Fitting a minibinder to a basic, helical face of an Abi family protein

A surface rich in lysine and arginine poses an awkward chemical problem: its charges are flexible and already well served by water, and its nonpolar footholds lie scattered among them. The target here, an Abi family protein from Micrococcales, presented such a site, mostly on helices, to a 93-residue minibinder.

Target sequence: MPQSTTTDLIVQSLHVSRFGTYARAAGGDMKLALRLYLWNLDLAAAFHSCLSVTEVLLRNAMDAQLRTWNAAQARADGGTFPAEWLDDAAKPLHSLTSGARSTARVNAGKARAARPTEHPRKHEPITHDDVLAQLTFGVFVRLLPTTDVDDKTHRGRQVLWDEALAQAFPGAKDDPEGKIIASRVGRIHALRNRVAHMEPLLEVNVKARHRDMIQIVGAIDPRLQGWFASVSQLHEVVRRRPTT

Starting binder: MSNVTLKKFLNSDVELLEVTDDGLKFKDPKEDSIITIPIEDILKDVLIKGKATVTLVVKSDRGILYLAIIVVEKDSDGNLTITEIEVDNLDKD

This is the structural model for those sequences.
Amino acid sequence: MPQSTTTDLIVQSLHVSRFGTYARAAGGDMKLALRLYLWNLDLAAAFHSCLSVTEVLLRNAMDAQLRTWNAAQARADGGTFPAEWLDDAAKPLHSLTSGARSTARVNAGKARAARPTEHPRKHEPITHDDVLAQLTFGVFVRLLPTTDVDDKTHRGRQVLWDEALAQAFPGAKDDPEGKIIASRVGRIHALRNRVAHMEPLLEVNVKARHRDMIQIVGAIDPRLQGWFASVSQLHEVVRRRPTT
Amino acid sequence: MSNVTLKKFLNSDVELLEVTDDGLKFKDPKEDSIITIPIEDILKDVLIKGKATVTLVVKSDRGILYLAIIVVEKDSDGNLTITEIEVDNLDKD
Repeated sequence: MPQSTTTDLIVQSLHVSRFGTYARAAGGDMKLALRLYLWNLDLAAAFHSCLSVTEVLLRNAMDAQLRTWNAAQARADGGTFPAEWLDDAAKPLHSLTSGARSTARVNAGKARAARPTEHPRKHEPITHDDVLAQLTFGVFVRLLPTTDVDDKTHRGRQVLWDEALAQAFPGAKDDPEGKIIASRVGRIHALRNRVAHMEPLLEVNVKARHRDMIQIVGAIDPRLQGWFASVSQLHEVVRRRPTT
Repeated sequence: MSNVTLKKFLNSDVELLEVTDDGLKFKDPKEDSIITIPIEDILKDVLIKGKATVTLVVKSDRGILYLAIIVVEKDSDGNLTITEIEVDNLDKD
């Protein structure tokens, strides 16, 4: 089986339902299509790196403000709610997160049970940070404001922004209702899901999504923005896109 | 002391105004803003000898943020050649 069968074997062996996407982008040139497939893996890895940093910074900035806010909320039975809002959340945080908090506690329990013998906290109880680590990115997206007034959570998200979450973004410019940051975070959430599912990214506007992440980081803390841009590999990967 | 040259200016939101041994200056005609990149900001990441890509977030004279992507080579005499540069407005889209 001559020279073309090696490429055909590789393509067949990958069994990717989306290989047609690479073949179409390559105009039927299967060698270029394979190079685009491999390049897409590099692009996904570079996005994963940037997305991971963005998500950690976002989660931690929002959590800090939610802890402060929740500790200030009055209970019906007297006293206040705990700073550990994942344990017991005041309205509207409660209704916005009740299912997600329950799921995250279950998953933190599973992660604790799976700790290897050498784990430094092998025998320690689950902390707030352990539960926080189990929340999905979508939970934080759904805490931010929405423009959809028909969404039943619309009012609760805006209350939470006004009372707490705006302070997670002291570097934000001209965003008093949080619509700009929420829009950027929503786009990044959609990208993150595509990366996690190993989807083709050939049509993604890489520069625009990179700007969204740099601007999210800057909204959290302008001092981190230059560092975030400097460690990103996205510009190097874009420059290596195969064309022939 | 070091000579700075520019070989290639890529797909940018700005126009080149100046290349000197002290740095680079650009104009964004849509925003009517001036961007200055001091040479020392480029040098922070350049190896003693070789090729580096330097990525900077730069604020213009009007406070608009730009992303500068600078591919730079440093020869054994300390001369800098900017082989590629792209400067994009971070606030667009």

All structures and outcomes were computed, so a model's assessment of the interface, rather than an experiment, settled each comparison. Each round made swaps in the best design so far, called the reference. Residues numbered up to 93 below are the binder's, and all higher numbers are the target's.

At the start, the binder's strand 5 laid T53 against target E236, T55 against A229, and V57 against Q225 and G226. On strand 6, L67 met I214 and I69 met H235. Strand 7 supplied salt bridges from E84 to R239 and from E86 and D88 to K207, while the tail loop reached R211 and Q215.

Round 1 tried I69->L and D88->E, and the ranking hardly moved. Leucine kept the H235 contact and also reached R239, while the longer acid exchanged K207 for R211 as its partner. Similar chemistry apparently served equally well, and neither swap was kept.

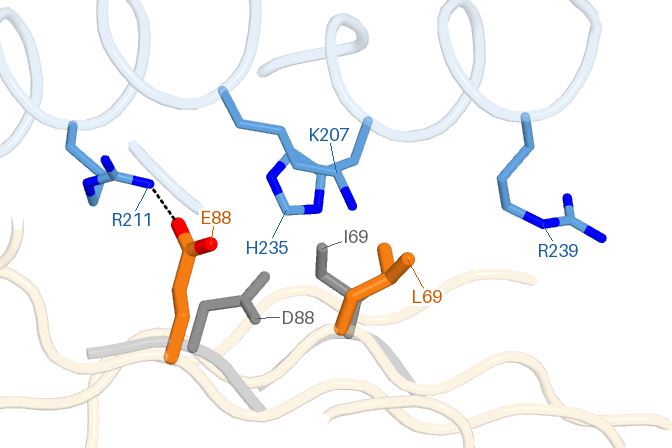
D88->E and I69->L near target K207, R211, H235 and R239, with old side chains gray, new ones orange and target residues blue. These views use one predicted model apiece and draw its polar contacts as dashes; a bond that most other predictions lack is treated as absent in the text.

Round 2 paired L65->M with D91->S and ranked lower. L65, on strand 6, had only grazed Q215 and Q225, and D91 in the tail had hydrogen-bonded to Q215. The variant could not be placed reliably, leaving the cause open, and it was dropped.

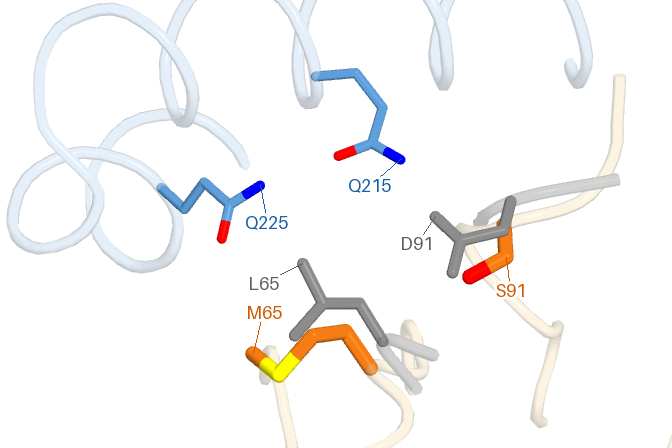
L65->M and D91->S with target Q215 and Q225.

In round 3, T55->R, E86->Q and D88->S brought a predicted loss. No dependable arrangement emerged. Removing both acids that paired with K207 while adding a bulky cation beside A229 plausibly suited this basic surface poorly. The reference stood.

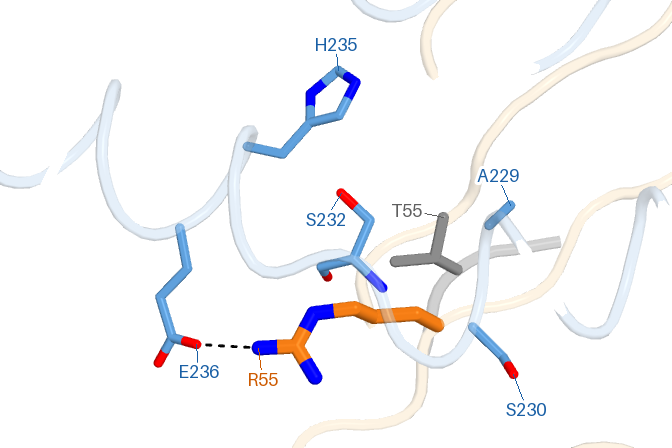
T55->R with target A229, S230, S232, H235 and E236.

Round 4, T55->S with D91->A, left the prediction about level. Serine still rested on A229, and alanine gave up the hydrogen bond to Q215. Neither that bond nor threonine's methyl group seemed essential, but the swaps were not adopted.

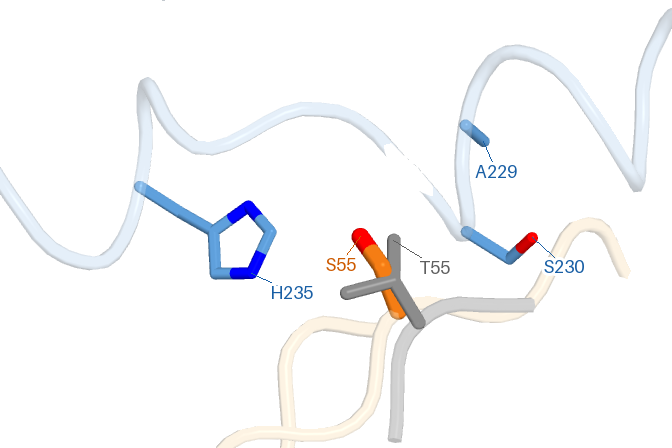
T55->S with target A229, S230 and H235.

Round 5 made V71->D alone, and the modelled interaction got stronger. On strand 6, valine had scarcely reached R239, whereas aspartate formed a salt bridge with it. The new charge pair probably outweighed the accompanying loss of T53's contacts with E236. This design became the reference.

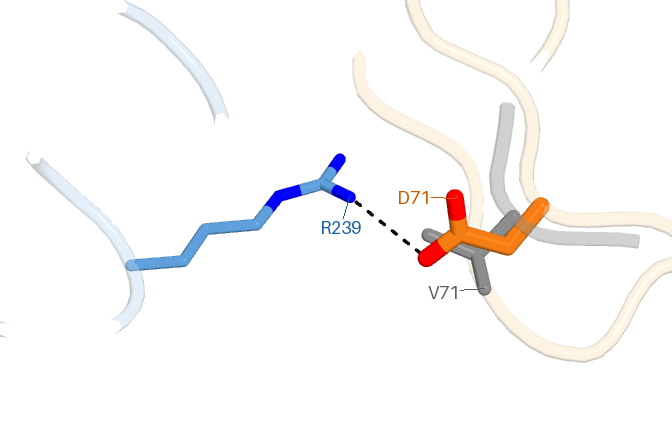
V71->D with target R239.

With L65->V and L90->P in round 6, predicted affinity fell. L90 had lain against R211 and I214 and made a backbone hydrogen bond to Q215. Proline may have distorted that loop, but the complex was too uncertain to separate this from the change at 65. Both swaps were discarded.

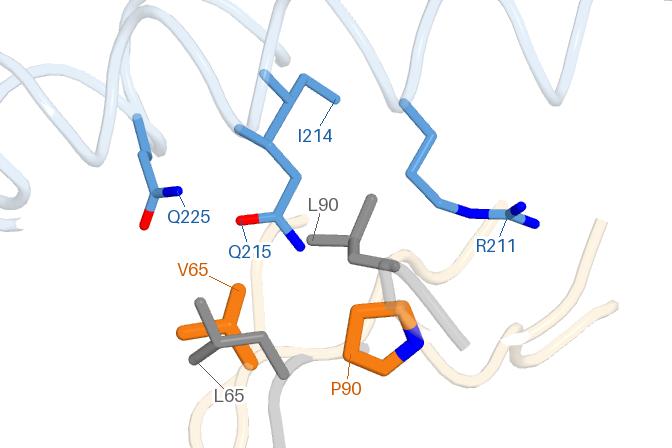
L90->P and L65->V with target R211, I214, Q215 and Q225.

Round 7 combined V46->I with L65->T and ranked far lower. V46, in a loop, had no consistent target contact, and L65 only brushed Q225. Those contacts did not explain so large a drop, and the rejected variant had no trustworthy placement.

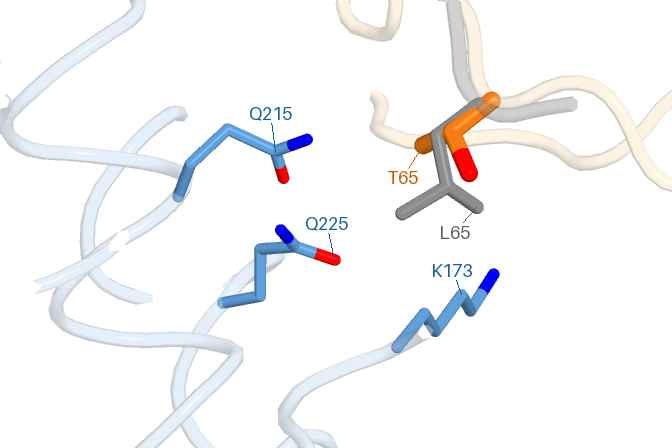
L65->T with target K173, Q215 and Q225.

Round 8 introduced A52->H and T53->V on strand 5, for a predicted gain. T53 had by then only skimmed H235, but valine settled against both H235 and E236. H52 lightly touched E236, where alanine had made no steady contact. D71 also nestled against R239, although the tail lost contacts with R211. Replacing threonine's hydroxyl with a methyl may have improved the fit, though neither swap was tested alone. Both were carried forward.

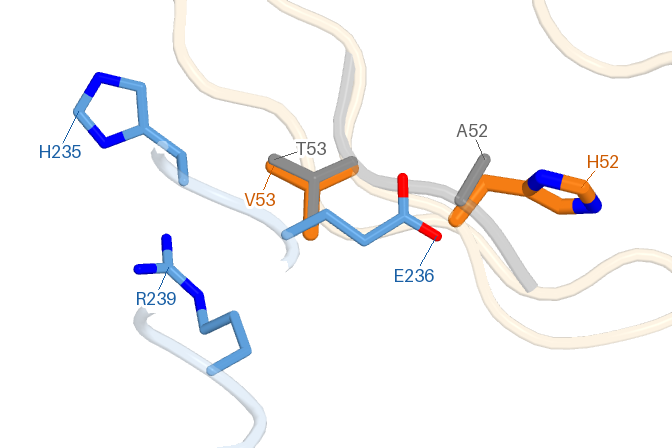
T53->V and A52->H with target H235, E236 and R239, the old binder laid onto the new pose.

After K51->E and D93->E in round 9, the modelled interaction got weaker. Position 51 on strand 5 lost its faint touch on E236, and the terminal residue traded a salt bridge with R184 for a backbone hydrogen bond to R211. V53, V57 and D71 each lost some packing. Extra negative charge was apparently not enough in itself, and the reference stayed.

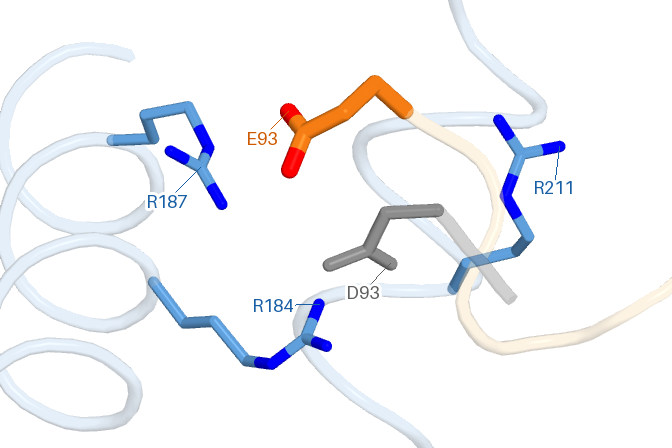
D93->E with target R184, R187 and R211.

Round 10 tested E15->K and E86->D, with essentially no change in rank. Position 15 on strand 2 had no steady target contact either way, and the shorter acid at 86 still paired with K207. Neither swap was retained.

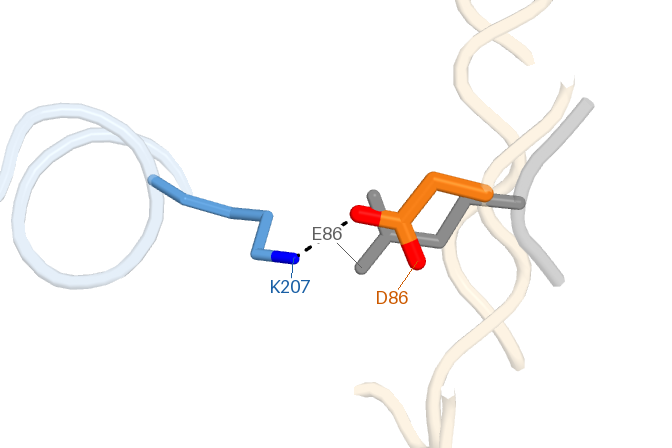
E86->D with target K207.

Round 11 made the single swap I69->T, and predicted affinity fell sharply. Threonine still touched H235, but binder V53 no longer did. A smaller, polar side chain probably weakened the nonpolar cover that positions 53 and 69 together gave this histidine. Isoleucine stayed.

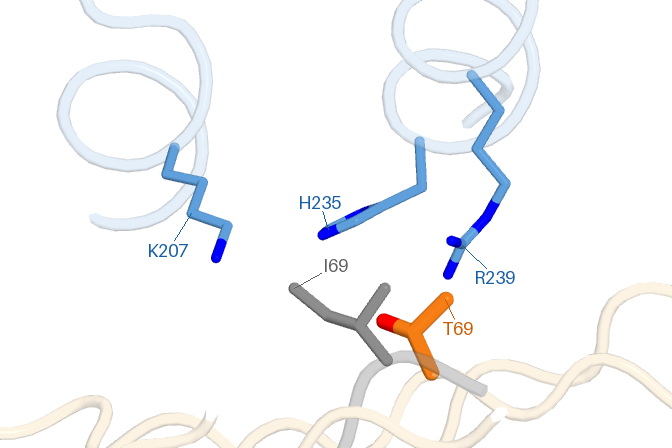
I69->T with target K207, H235 and R239.

Round 12 combined D45->Q, E86->D and K92->S and ranked higher. Their contacts changed little: Q45 in helix 1 still grazed S230, D86 paired with K207, and S92 kept a backbone hydrogen bond to R211. Elsewhere, I69 gained contact with K207 and V57 left Q225. Removing a positive charge near R211 may have helped, especially as E86->D had appeared in a neutral round, but no swap was isolated. All three entered the reference.

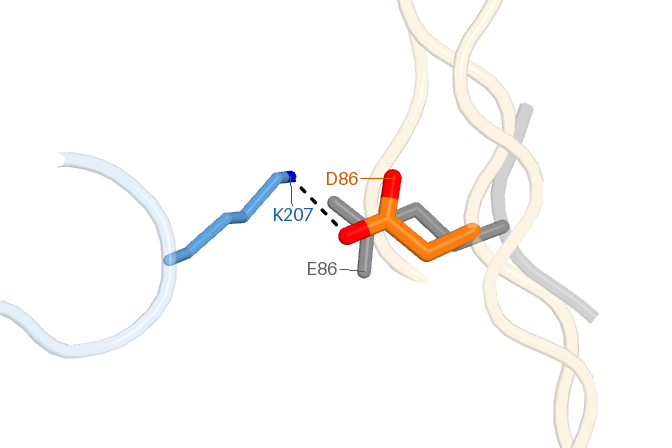
E86->D beside target K207.

In round 13, T55->N and D93->T made predicted affinity rise. Asparagine preserved the contact with A229 and added hydrogen bonds to the backbone of A229 and S232, a job that suits its amide. T93 sat only loosely near R184 and R211, and D88 moved its salt bridge from K207 to R211. The new hydrogen bonds offered a likely but unproven explanation, and both swaps were kept.

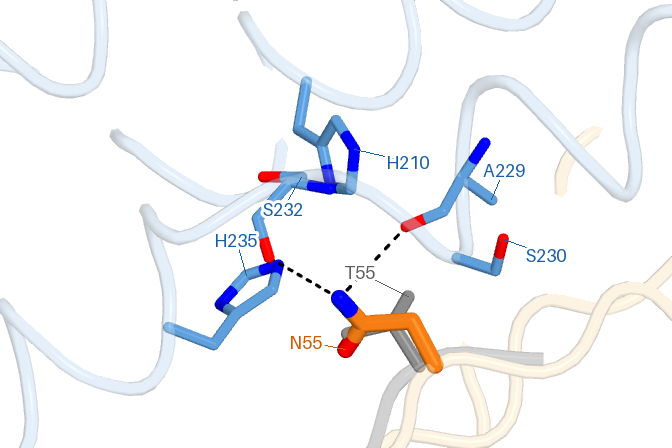
T55->N with target H210, A229, S230, S232 and H235.

Round 14, I69->Y with D71->S, gave a predicted loss. Tyrosine stayed on H235 and hydrogen-bonded to H210 but left K207, while serine reduced the R239 salt bridge to a hydrogen bond. V53 also lost its H235 contact and its backbone bond to E236. Crowding and the missing charge could both have contributed, and the pair was set aside.

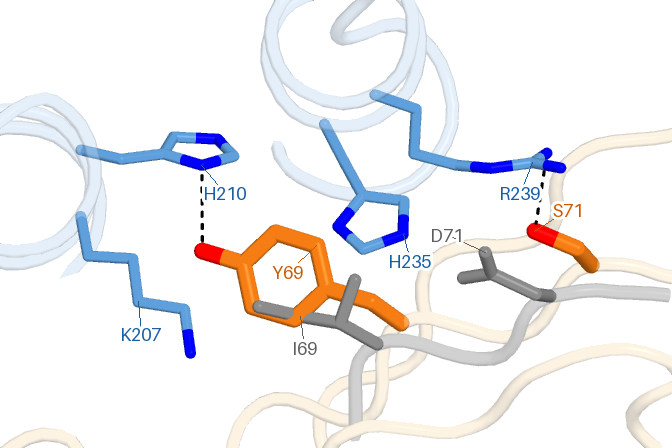
I69->Y and D71->S with target K207, H210, H235 and R239.

Round 15 made V53->L, L65->I and L67->V, and the design ranked far lower. V53 had fitted against H235 and E236, and L67 against I214, but the variant's position was unresolved. Since all three residues stayed nonpolar, size and shape presumably mattered. None of these swaps was kept.

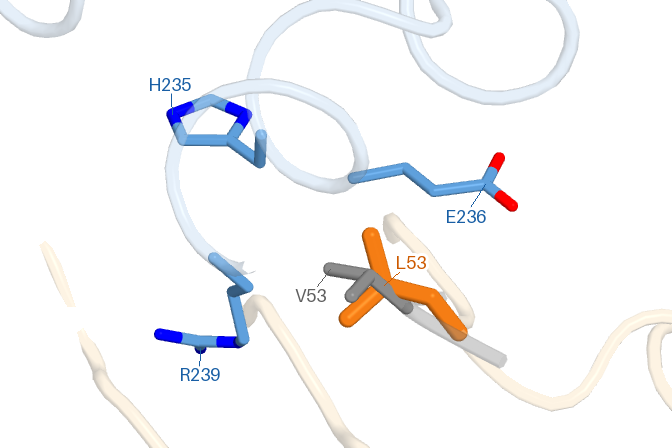
V53->L with target H235, E236 and R239.

With G63->D and I69->Y in round 16, the modelled interaction weakened. D63 on strand 6 made a backbone hydrogen bond to K173, but tyrosine again lacked the K207 contact, and V53, D71 and D88 each lost a contact. This suggested that the ring fitted poorly, although it was never tried alone. The reference was unchanged.

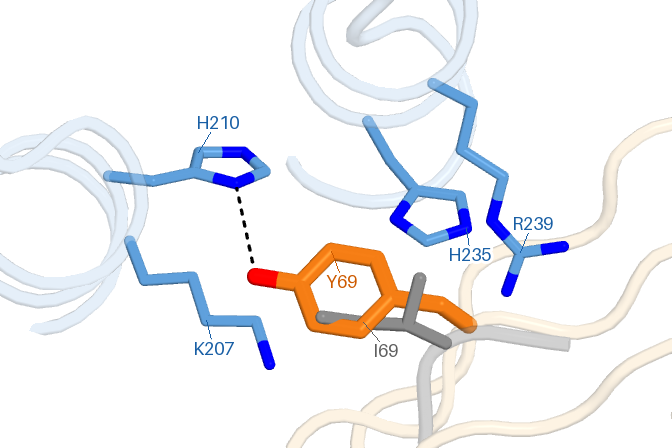
I69->Y with target K207, H210, H235 and R239.

Round 17 tried V53->Y and L65->H, producing a large predicted loss. Tyrosine spread across H235, E236 and R239 without valine's backbone bond to E236, histidine hydrogen-bonded to K173, and I69 lost K207. The ring may have displaced its neighbours, or the binder may have needed leucine at 65. Neither swap survived.

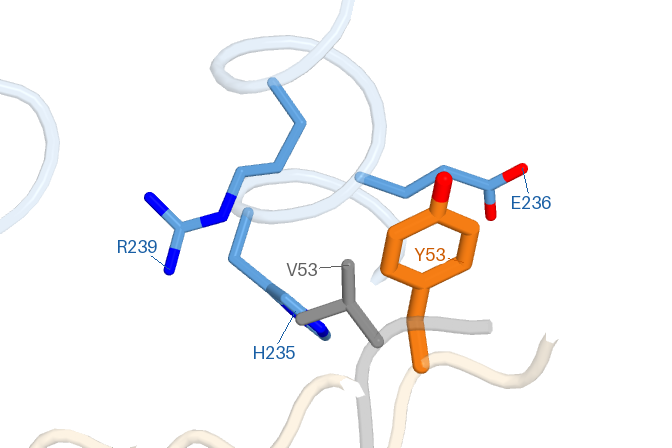
V53->Y with target H235, E236 and R239.

The best design overall came from round 13. It carried D45->Q, A52->H, T53->V, T55->N, V71->D, E86->D, K92->S and D93->T, and ranked far higher than the start, with a confidently predicted interface.

Final binder: MSNVTLKKFLNSDVELLEVTDDGLKFKDPKEDSIITIPIEDILKQVLIKGKHVVNLVVKSDRGILYLAIIDVEKDSDGNLTITEIDVDNLDST

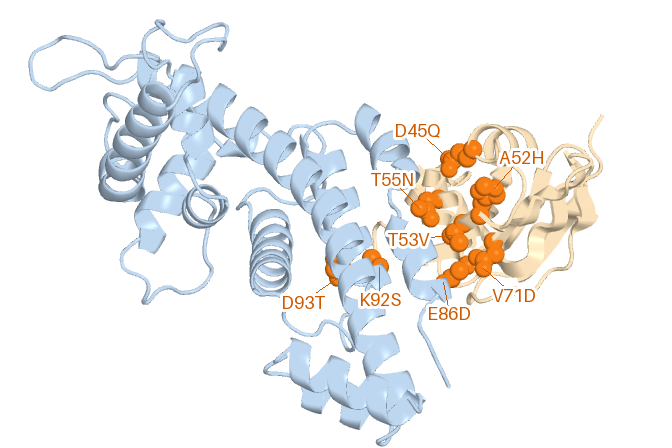
The final complex, with the target pale blue, the binder pale orange and side chains that differ from the start as orange spheres.

Against this target, the predictions favored compact nonpolar side chains on the strands: V53 and I69 around H235, L67 on I214 and V57 on G226, joined by the tail's L90 against R211, I214 and Q215. They favored acids facing particular cations, most clearly D71 at R239, along with D86 at K207, D88 at R211 and D91 at K173. An amide at 55 appeared to suit the target backbone at A229 and S232.

The predictions argued against threonine at 69 and, less directly because swaps came together, against larger residues at 53, tyrosine at 69, arginine at 55, proline at 90 and removing the acids at 71, 86 and 88. They also favored keeping L65: although it hardly met the target, every design that replaced it ranked lower, always with another swap alongside.